Side-chain replacements in a minibinder against a cyclic nucleotide-binding domain

The target was a bacterial cyclic nucleotide-binding domain (cNMP-BD) protein.

Target sequence: MKELEIDRIATMIYEAPLGEYIGRDGAGILAEHAVSECRLKDGEFLYRQGESASSFYIVTEGRLALVKARSAVGKERIVHVYEEGDLVGELSFVDQTPYTLSVRALGEASLLCFNADGIEPLITEQPLLIYNFMRAIIKRVHHVVATVGEHEMELQQYISTGGKGRS

Starting binder sequence: MTWDELTYILLTELVPIIAEELEKLIKRRGGRRARRLRRMLREIVEIALEKPKMSPKELRKAFRKFISKNYPYIQ

A model of the two together, with the target as the first chain:
């Protein structure tokens, strides 16, 4: 049963965009040592602003909102919507800073959770794997930066029209 | 090698990559439409020029400040 669960998680890792960089064997090692599943109900927070960033996530099902609290009325503002395949919290994880905004589910959501405590021993035991894994994260940040102008304009239009824009 | 050391190495790679990408975007947009991008470029180039003087903790703080200001959706 434990080997079947590890194999299932490894397949999910391998099929995600990160799998291209780490390969099938690397996905198996990560699944065994550093990755678990997380399930959220509608409105449930994945993490809150200011929490220690000991994990990052890949969305495997559903959607999540990056939100900013508005102090005056307790209402929140959606800054971004994460969809299947997206990374969440990856930069806070890499630079070991607290999460800068809160993330919560929009409907039911499922994620892979990559835990720093499980990854840290692999730095010595599987150095090439961890290097390729970290480079994959960095390439994702690079991709987001490369699309900054158009992504931000779409998000601001979405917010100003009450969500009528494309998602 | 520790997590902190690996992170420092990868951030020192990422800073110039971001600068190069901003230069490409500025070229593509041109003119007044690139004003925000030019400001962002100046900010990341300043980090690049100062990084030899920064501790790993200082580099992470400077980079996080840049990202939080300019790309809030990158967590």
């Amino acid at each position: 049963m434990k080997e079947l669960e590890i194999d299932r998680i490894a397949t999910m890792i391998y099929e995600a965009p990160l799998g291209e960089y780490i390969g099938r064997d690397g996905a198996g090692i990560l699944a065994e040592h550093a990755v678990s599943e997380c399930r959220l109900k509608d409105g449930e927070f994945l993490y809150r602003q200011g929490e220690s960033a000991s994990s990052f996530y890949i969305v495997t099902e559903g959607r999540l909102a990056l939100v900013k609290a508005r102090s005056a009325v307790g209402k929140e503002r959606i800054v971004h919507v994460y969809e299947e395949g997206d990374l969440v919290g990856e930069l806070s994880f890499v630079d070991q800073t607290p999460y800068t905004l809160s993330v919560r589910a929009l409907g039911e959501a499922s994620l892979l959770c990559f835990n720093a405590d499980g990854i840290e021993p692999l730095i010595t035991e599987q150095p090439l794997l961890i290097y390729n894994f970290m480079r994959a994260i960095i390439k994702r940040v690079h991709h987001v930066v490369a699309t900054v102008g158009e992504h931000e304009m779409e998000l601001q239009q979405y917010i100003s029209t009450g969500g009528k824009g494309r998602s | 090698m520790t997590w902190d050391e690996l992170t420092y190495i990868l951030l020192t790679e990422l800073v110039p990559i971001i600068a190069e990408e901003l230069e490409k975007l500025i070229k593509r947009r041109g003119g007044r439409r690139a004003r925000r991008l030019r400001r962002m470029l100046r900010e990341i180039v300043e980090i690049a020029l100062e990084k030899p003087k920064m501790s790993p903790k200082e580099l992470r703080k400077a980079f996080r400040k840049f990202i939080s200001k300019n790309y809030p959706y990158i967590q």

Every structure and binding outcome described here was computed, and none was measured in an experiment.

The first mutant carried I17V/S68D/Y73L, and the predicted effect on binding was detrimental. In the starting binder, Ile17 on helix 1 rested against target His142, and Ser68 on helix 3 grazed target Thr100. Tyr73, in the binder's C-terminal loop, lay against target His80 and Val144 and hydrogen-bonded through its backbone to target Tyr82. The mutant could not be placed reliably on the target, so its contacts were unknown and no single replacement could be blamed. The starting design remained the incumbent, the best design so far.

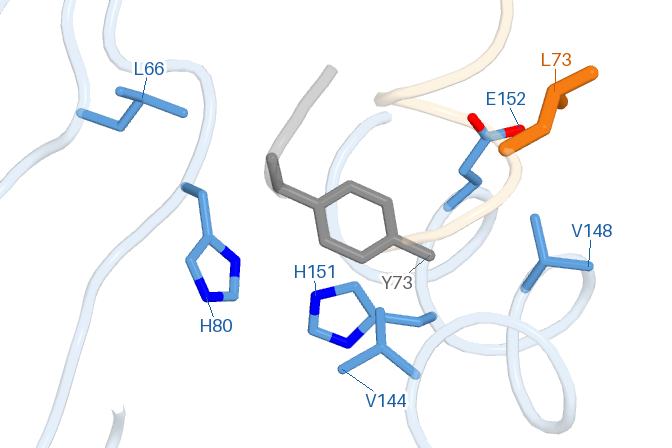
Y73L laid onto the earlier design's pose near target His80, Val144 and Val148, with the old side chain in gray, the new one in orange and target residues in blue. Only one of the repeated predictions is pictured each time, with dashes for its possible hydrogen bonds; a bond that most other predictions lack is treated as absent in the text.

In the calculations, Y71F appeared to boost binding greatly. Tyr71, in the binder's C-terminal loop, had touched target Val145 and Val148, and Phe71 kept both while adding Val144. The replacement removed only a hydroxyl, which suggested that this patch of valines preferred a wholly nonpolar ring. Elsewhere, binder Thr7 gained contact with target Asp95 and binder Leu22 with target Val145, while binder Phe63 eased off target Leu91. This mutant became the incumbent.

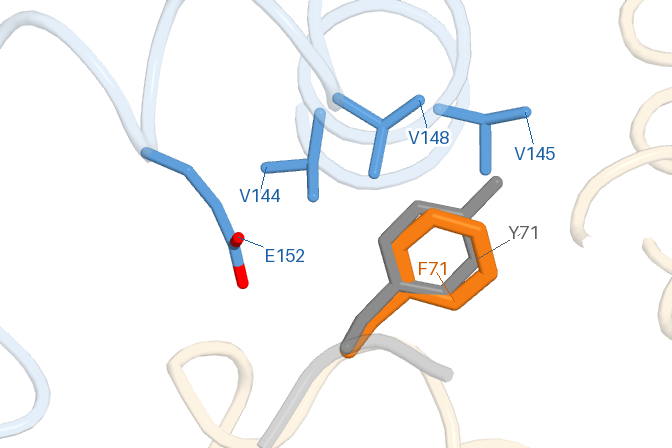
Y71F beside target Val144, Val145, Val148 and Glu152.

The binder was next modified through L6A/L14A/R29S, all on helix 1, and its predicted affinity fell sharply. Leu6 had reached target Ile123 and Met134, whereas Ala6 reached only Met134. Ala14 lost the hold that leucine had on target Ile138 and Val141, and Ser29 gave up a faint contact with target Gly149. Shortening two leucines probably left hydrophobic target surface uncovered, although the replacements were not tested separately. None was kept.

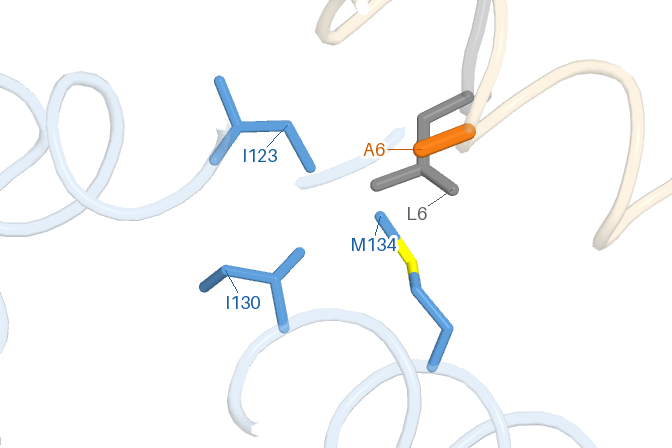
L6A with target Ile123, Ile130 and Met134.

Once R29F/R60K/F63I was made, the binder was expected to grip the target far more loosely than the incumbent did. On helix 1, Phe29 found target Met153, where arginine had only brushed Gly149. On helix 3, Arg60 had leaned on target Asp95 and hydrogen-bonded to its backbone, but Lys60 scarcely reached it, and Ile63 lost the light touch of Phe63 on target Leu91. Other contacts shifted both ways: binder Trp3 gained target Ala116, for example, while binder Ile18 lost target Val145. The missing hydrogen bond was one plausible cost among several, and the incumbent stayed.

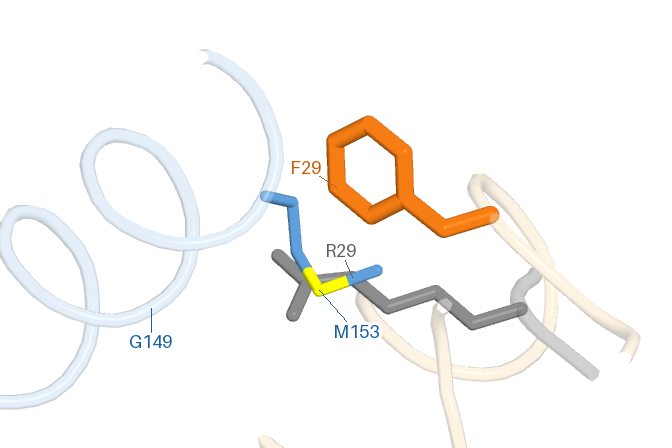
R29F near target Gly149 and Met153.

The computed effect of L14K/L22V/F63Q on binding was strongly detrimental. On the binder's helix 1, Leu14 had covered target Ile138 and Val141, and Leu22 had met target Val145. Phe63 on helix 3 had lain just within reach of target Leu91. No dependable bound structure emerged for the mutant. Burying a charged lysine against nonpolar side chains is usually costly, which made L14K a suspect, but the smaller valine and the polar glutamine could also have contributed. The mutant was set aside.

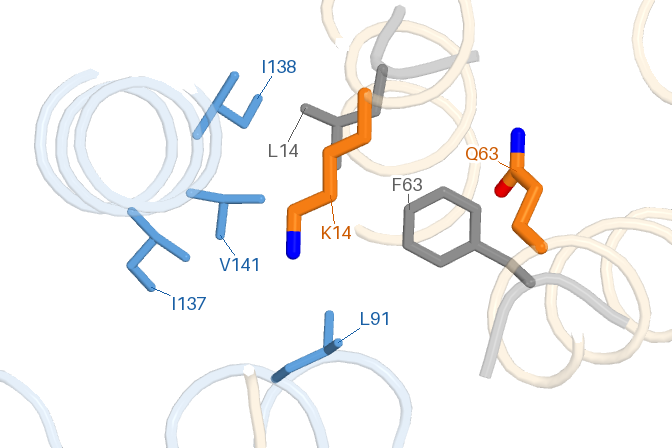
L14K and F63Q with target Leu91, Ile137, Ile138 and Val141.

According to the modelling, L25I/E58Q/Y73E appeared to boost binding. On helix 1, Leu25 had only skimmed target Val145, Ala146 and Val148, while Ile25 settled against Ala146 and Gly149, small residues that may have left room for its branched shape. Position 58 on helix 3 made no lasting target contact before or after. In the loop, Glu73 kept target His80 and Val144, dropped His151, and made a hydrogen bond from its backbone to target Tyr82. Binder Ser68 also gained target Thr100, while binder Gln75 lost a backbone hydrogen bond with target Leu91. This mutant alone could not apportion the credit, and all three replacements joined Y71F in the new incumbent.

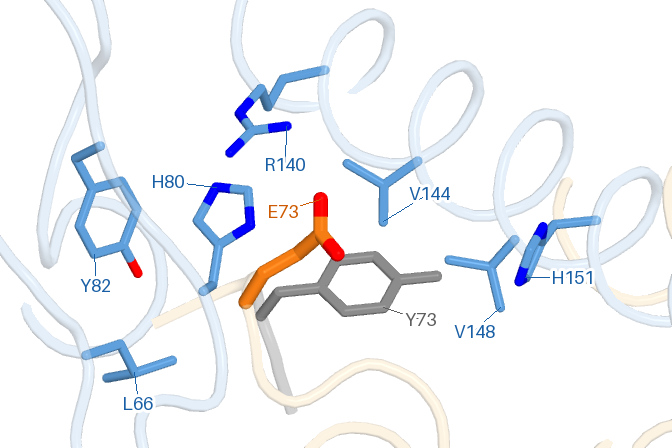
Y73E among target His80, Tyr82, Arg140, Val144 and His151.

With the binder modified through T7V/L10F/S68N, its modelled affinity fell. Thr7 on helix 1 had hydrogen-bonded to the backbone of target Val94 and touched both Val94 and Asp95. Valine, similar in shape but without the hydroxyl, retained only the nonpolar contact with Val94. Phe10, a turn further along, met the same target residues as leucine had (Val94, Met134, Ile137 and Ile138), and Asn68 on helix 3 stayed against target Thr100. The lost hydrogen bond and the bulkier ring were both possible causes. The incumbent was unchanged.

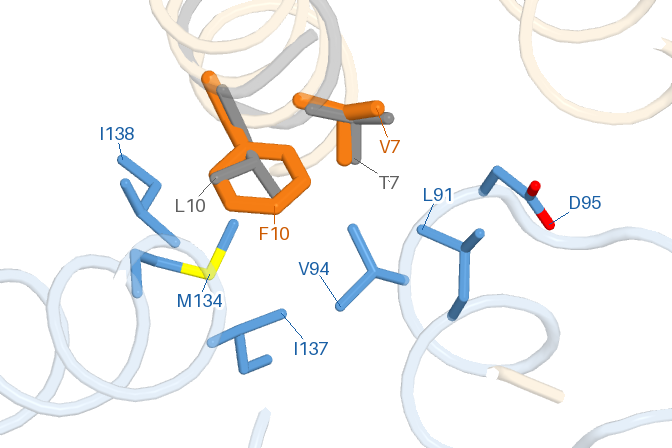
L10F and T7V with target Val94, Asp95, Met134, Ile137 and Ile138.

Once the reversion E73Y was made, the binder was predicted to hold the target much more loosely than the incumbent did. Tyr73 kept the backbone hydrogen bond to target Tyr82 but lay against target Val148 instead of His80 and Val144. Although a few contacts appeared elsewhere, binder Ile18 lost target Val141, and binder Glu21 and Leu22 lost target Val145. This single replacement showed that glutamate mattered in this background. The bond to Tyr82 could not explain why, since both residues made it, and one possibility was that the smaller, acidic side chain let the loop and helix 1 seat together more easily. Glu73 was retained.

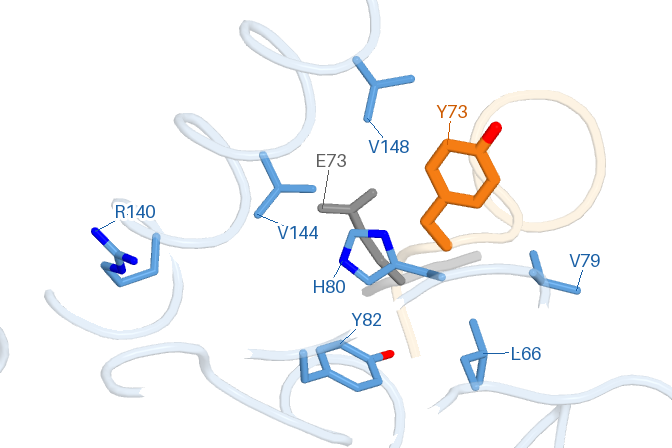
E73Y near target His80, Tyr82, Arg140, Val144 and Val148.

The effect of L10F alone on predicted binding was strongly detrimental. On helix 1, Phe10 preserved the contacts of leucine with target Val94, Met134, Ile137 and Ile138 and even added Leu91, so the contacts did not explain the loss. A rigid ring may have fitted this hydrophobic site less comfortably than leucine. The same replacement had fared less badly alongside T7V/S68N, which suggested that its cost depended on the rest of the binder. Leu10 stayed.

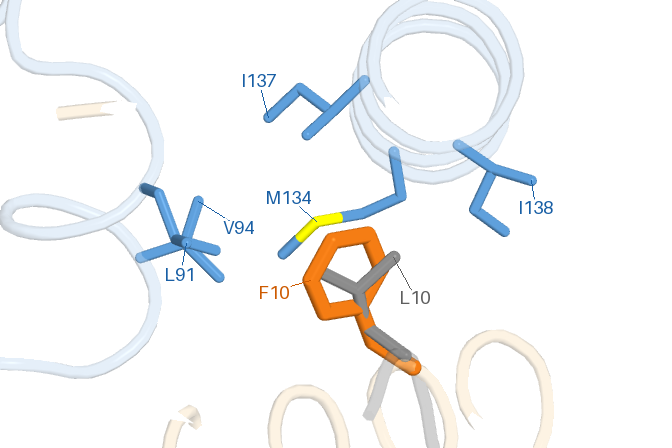
L10F surrounded by target Leu91, Val94, Met134, Ile137 and Ile138.

In the predictions, I17V on its own appeared to compromise binding severely. This helix 1 residue touched target His142 whether it was isoleucine or valine. The differences lay further away: binder Leu6 lost target Met134 and binder Arg64 lost target Thr100, while binder Gln75 regained a backbone hydrogen bond with target Leu91. Removing one carbon might have altered how the helix sat, but the local contact gave no clear reason for so large an effect. The incumbent kept Ile17.

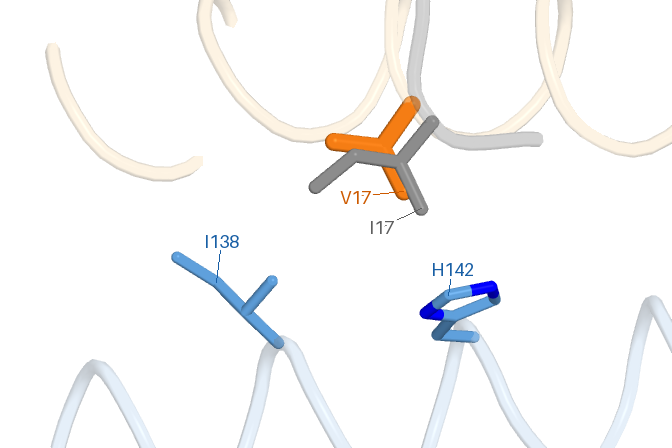
I17V beside target Ile138 and His142.

The next mutant differed through I74P, and its computed affinity fell steeply. Ile74, in the binder's C-terminal loop, had bridged target Leu91, Val141 and Val144. The proline mutant yielded no trustworthy placement, so new contacts could not be read. Proline restricts the backbone, has no amide hydrogen and lacks the reach of isoleucine, and any of these might have kept the loop from fitting. The replacement was dropped.

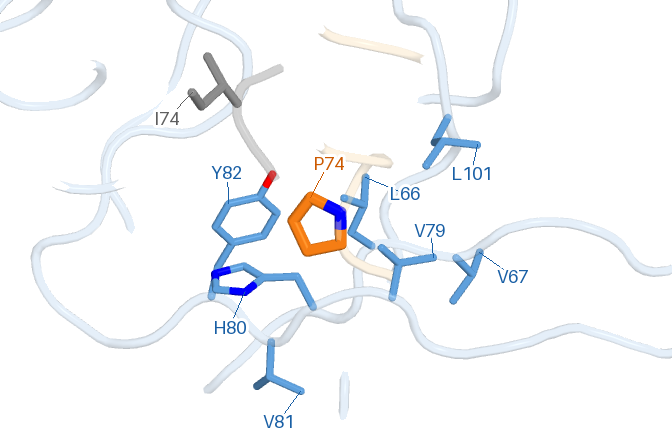
I74P laid onto the earlier design's pose, with target Leu66, Val79, His80, Tyr82 and Leu101.

With T7N/R33Q/R64Y in place, the binder's expected grip was far looser than the incumbent's. Arg64 on helix 3 had formed a salt bridge with target Asp95, hydrogen-bonded to target Ser92 and Thr97, and rested on target Leu91 and Thr100. Tyr64 lay against target Leu91, Val94 and Asp95 with none of those polar bonds. Asn7 on helix 1 lost the hydrogen bond to the backbone of target Val94, and Gln33, in a binder loop, lost a marginal contact with target Gln156. New interactions, including a salt bridge from binder Arg60 to target Asp95 and a hydrogen bond from binder Glu73 to target His151, did not compensate. Loss of the polar bonds at positions 7 and 64 seemed the likeliest cause, though neither replacement was isolated. The incumbent stood.

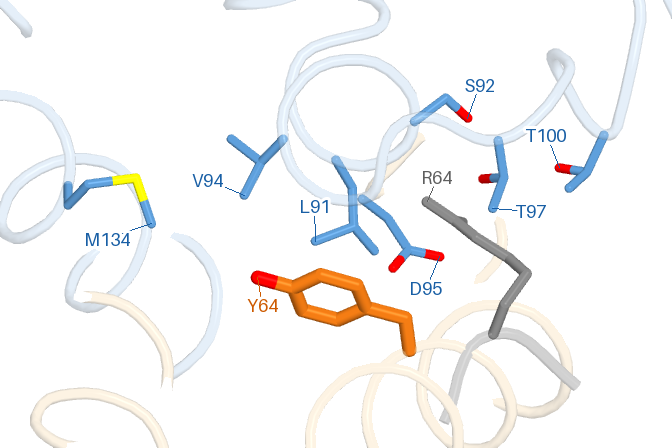
R64Y with target Leu91, Ser92, Val94, Asp95, Thr97 and Thr100.

The modelled effect of Q75N on binding was detrimental. Gln75, the binder's terminal residue, had hydrogen-bonded to target Tyr47, Thr100 and the backbone of Leu101, and its own backbone had bonded to target Ser92. Asn75 kept the bond to Tyr47 and a contact with target Leu66 but lost the rest, pairing its backbone with that of target Gly89, Glu90 and Leu91 instead. One methylene shorter, it apparently could not span the same partners. Gln75 was kept.

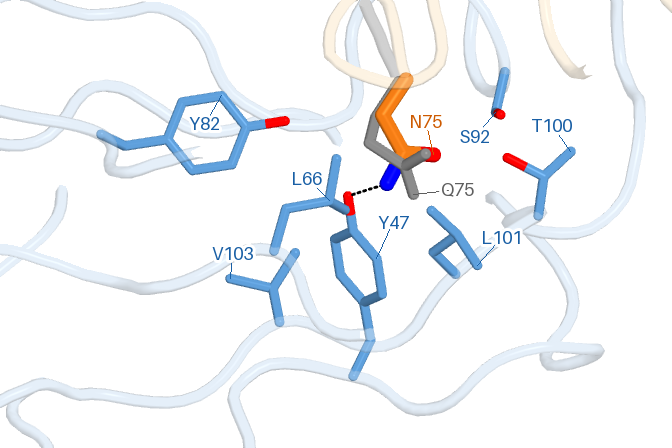
Q75N among target Tyr47, Leu66, Ser92, Thr100 and Leu101.

By computation, I18V/R29Y/P72K appeared to compromise binding heavily. On helix 1, Val18 held target Val145 but no longer reached Val141. Tyr29 still touched target Met153, but it exchanged arginine's salt bridge with target Glu150 for a hydrogen bond and close contact. In the loop, Lys72 met target Val79 just as proline had. Binder Arg64 also lost its hydrogen bond to target Thr97, and both it and Ser68 came off target Thr100. Thinner hydrophobic cover, a missing charge pair and a more flexible loop could each have played a part. Nothing was carried forward.

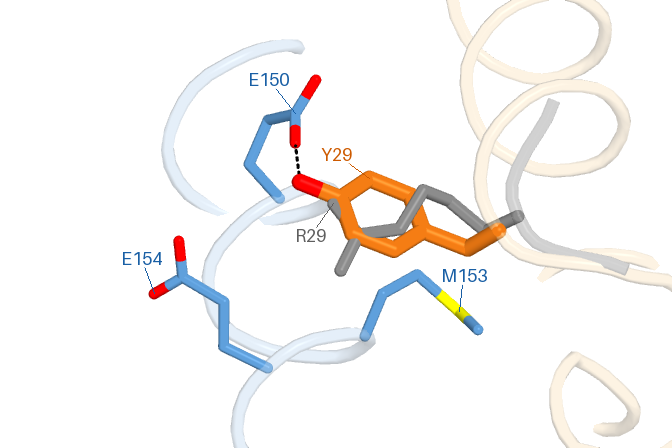
R29Y near target Glu150, Met153 and Glu154.

When the binder was modified through R60F, its predicted affinity fell. Arg60 on helix 3 had lain against target Asp95 and hydrogen-bonded to its backbone, whereas Phe60, with no side-chain donor, hardly met it. Binder Arg64 gained close contact with Asp95, but it and Ser68 lost target Thr100. Lysine had also failed to make the hydrogen bond in an earlier mutant, which suggested that the reach and donor geometry of arginine mattered beyond its charge. Arg60 remained.

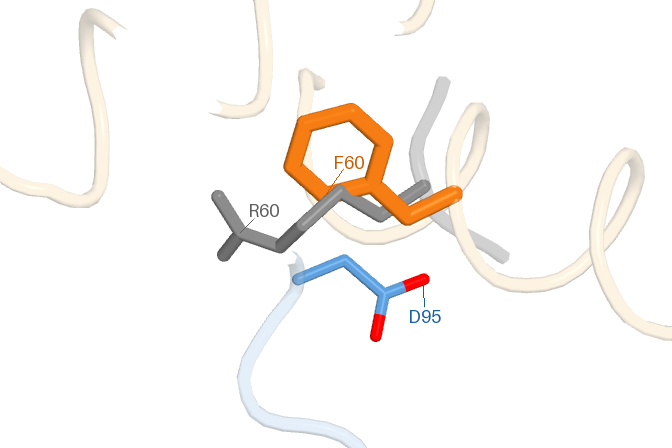
R60F beside target Asp95.

The best design overall carried L25I/E58Q/Y71F/Y73E. It was predicted to bind far better than the starting design, and its interface was modelled with confidence.

Final binder sequence: MTWDELTYILLTELVPIIAEELEKIIKRRGGRRARRLRRMLREIVEIALEKPKMSPKQLRKAFRKFISKNFPEIQ

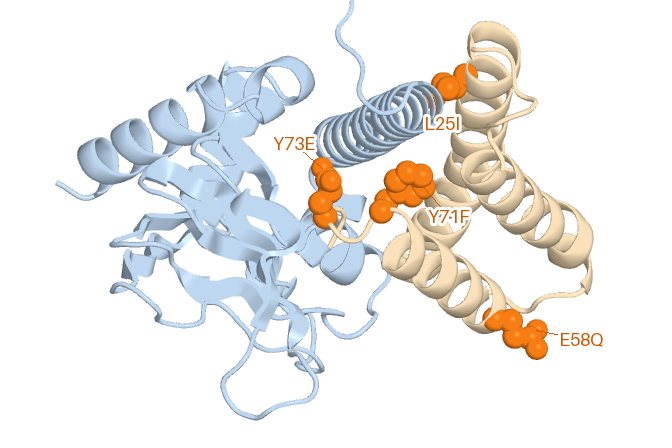
The whole final complex, with the target in pale blue, the binder in pale orange and the side chains of L25I/E58Q/Y71F/Y73E as orange spheres.

The predictions favored a binder that laid closely fitted nonpolar side chains along the target helix running from Met134 to Gly149. On helix 1 these were Trp3, Leu6, Leu10, Leu14, Ile17, Ile18, Leu22 and Ile25, joined from the C-terminal loop by Phe71 and Ile74. Single replacements gave the clearest support for leucine at 10, isoleucine at 17 and 74, and a ring without a hydroxyl at 71. Trp3 was never varied, and the others changed only in combination.

Around target residues Ser92 to Leu101, the predictions favored polar binder side chains of the right length: threonine at 7, arginine at 60 and 64, and glutamine at 75. They also preferred glutamate to tyrosine at binder position 73, beside target His80, and were consistent with keeping binder Arg29 opposite target Glu150, although the evidence at 7, 29 and 64 came from combined replacements. The changes to avoid were shortening the aliphatic side chains of helix 1, putting charge against the hydrophobic patch, trading hydrogen-bonding arginines for aromatic rings, and placing phenylalanine at 10, proline at 74 or asparagine at 75.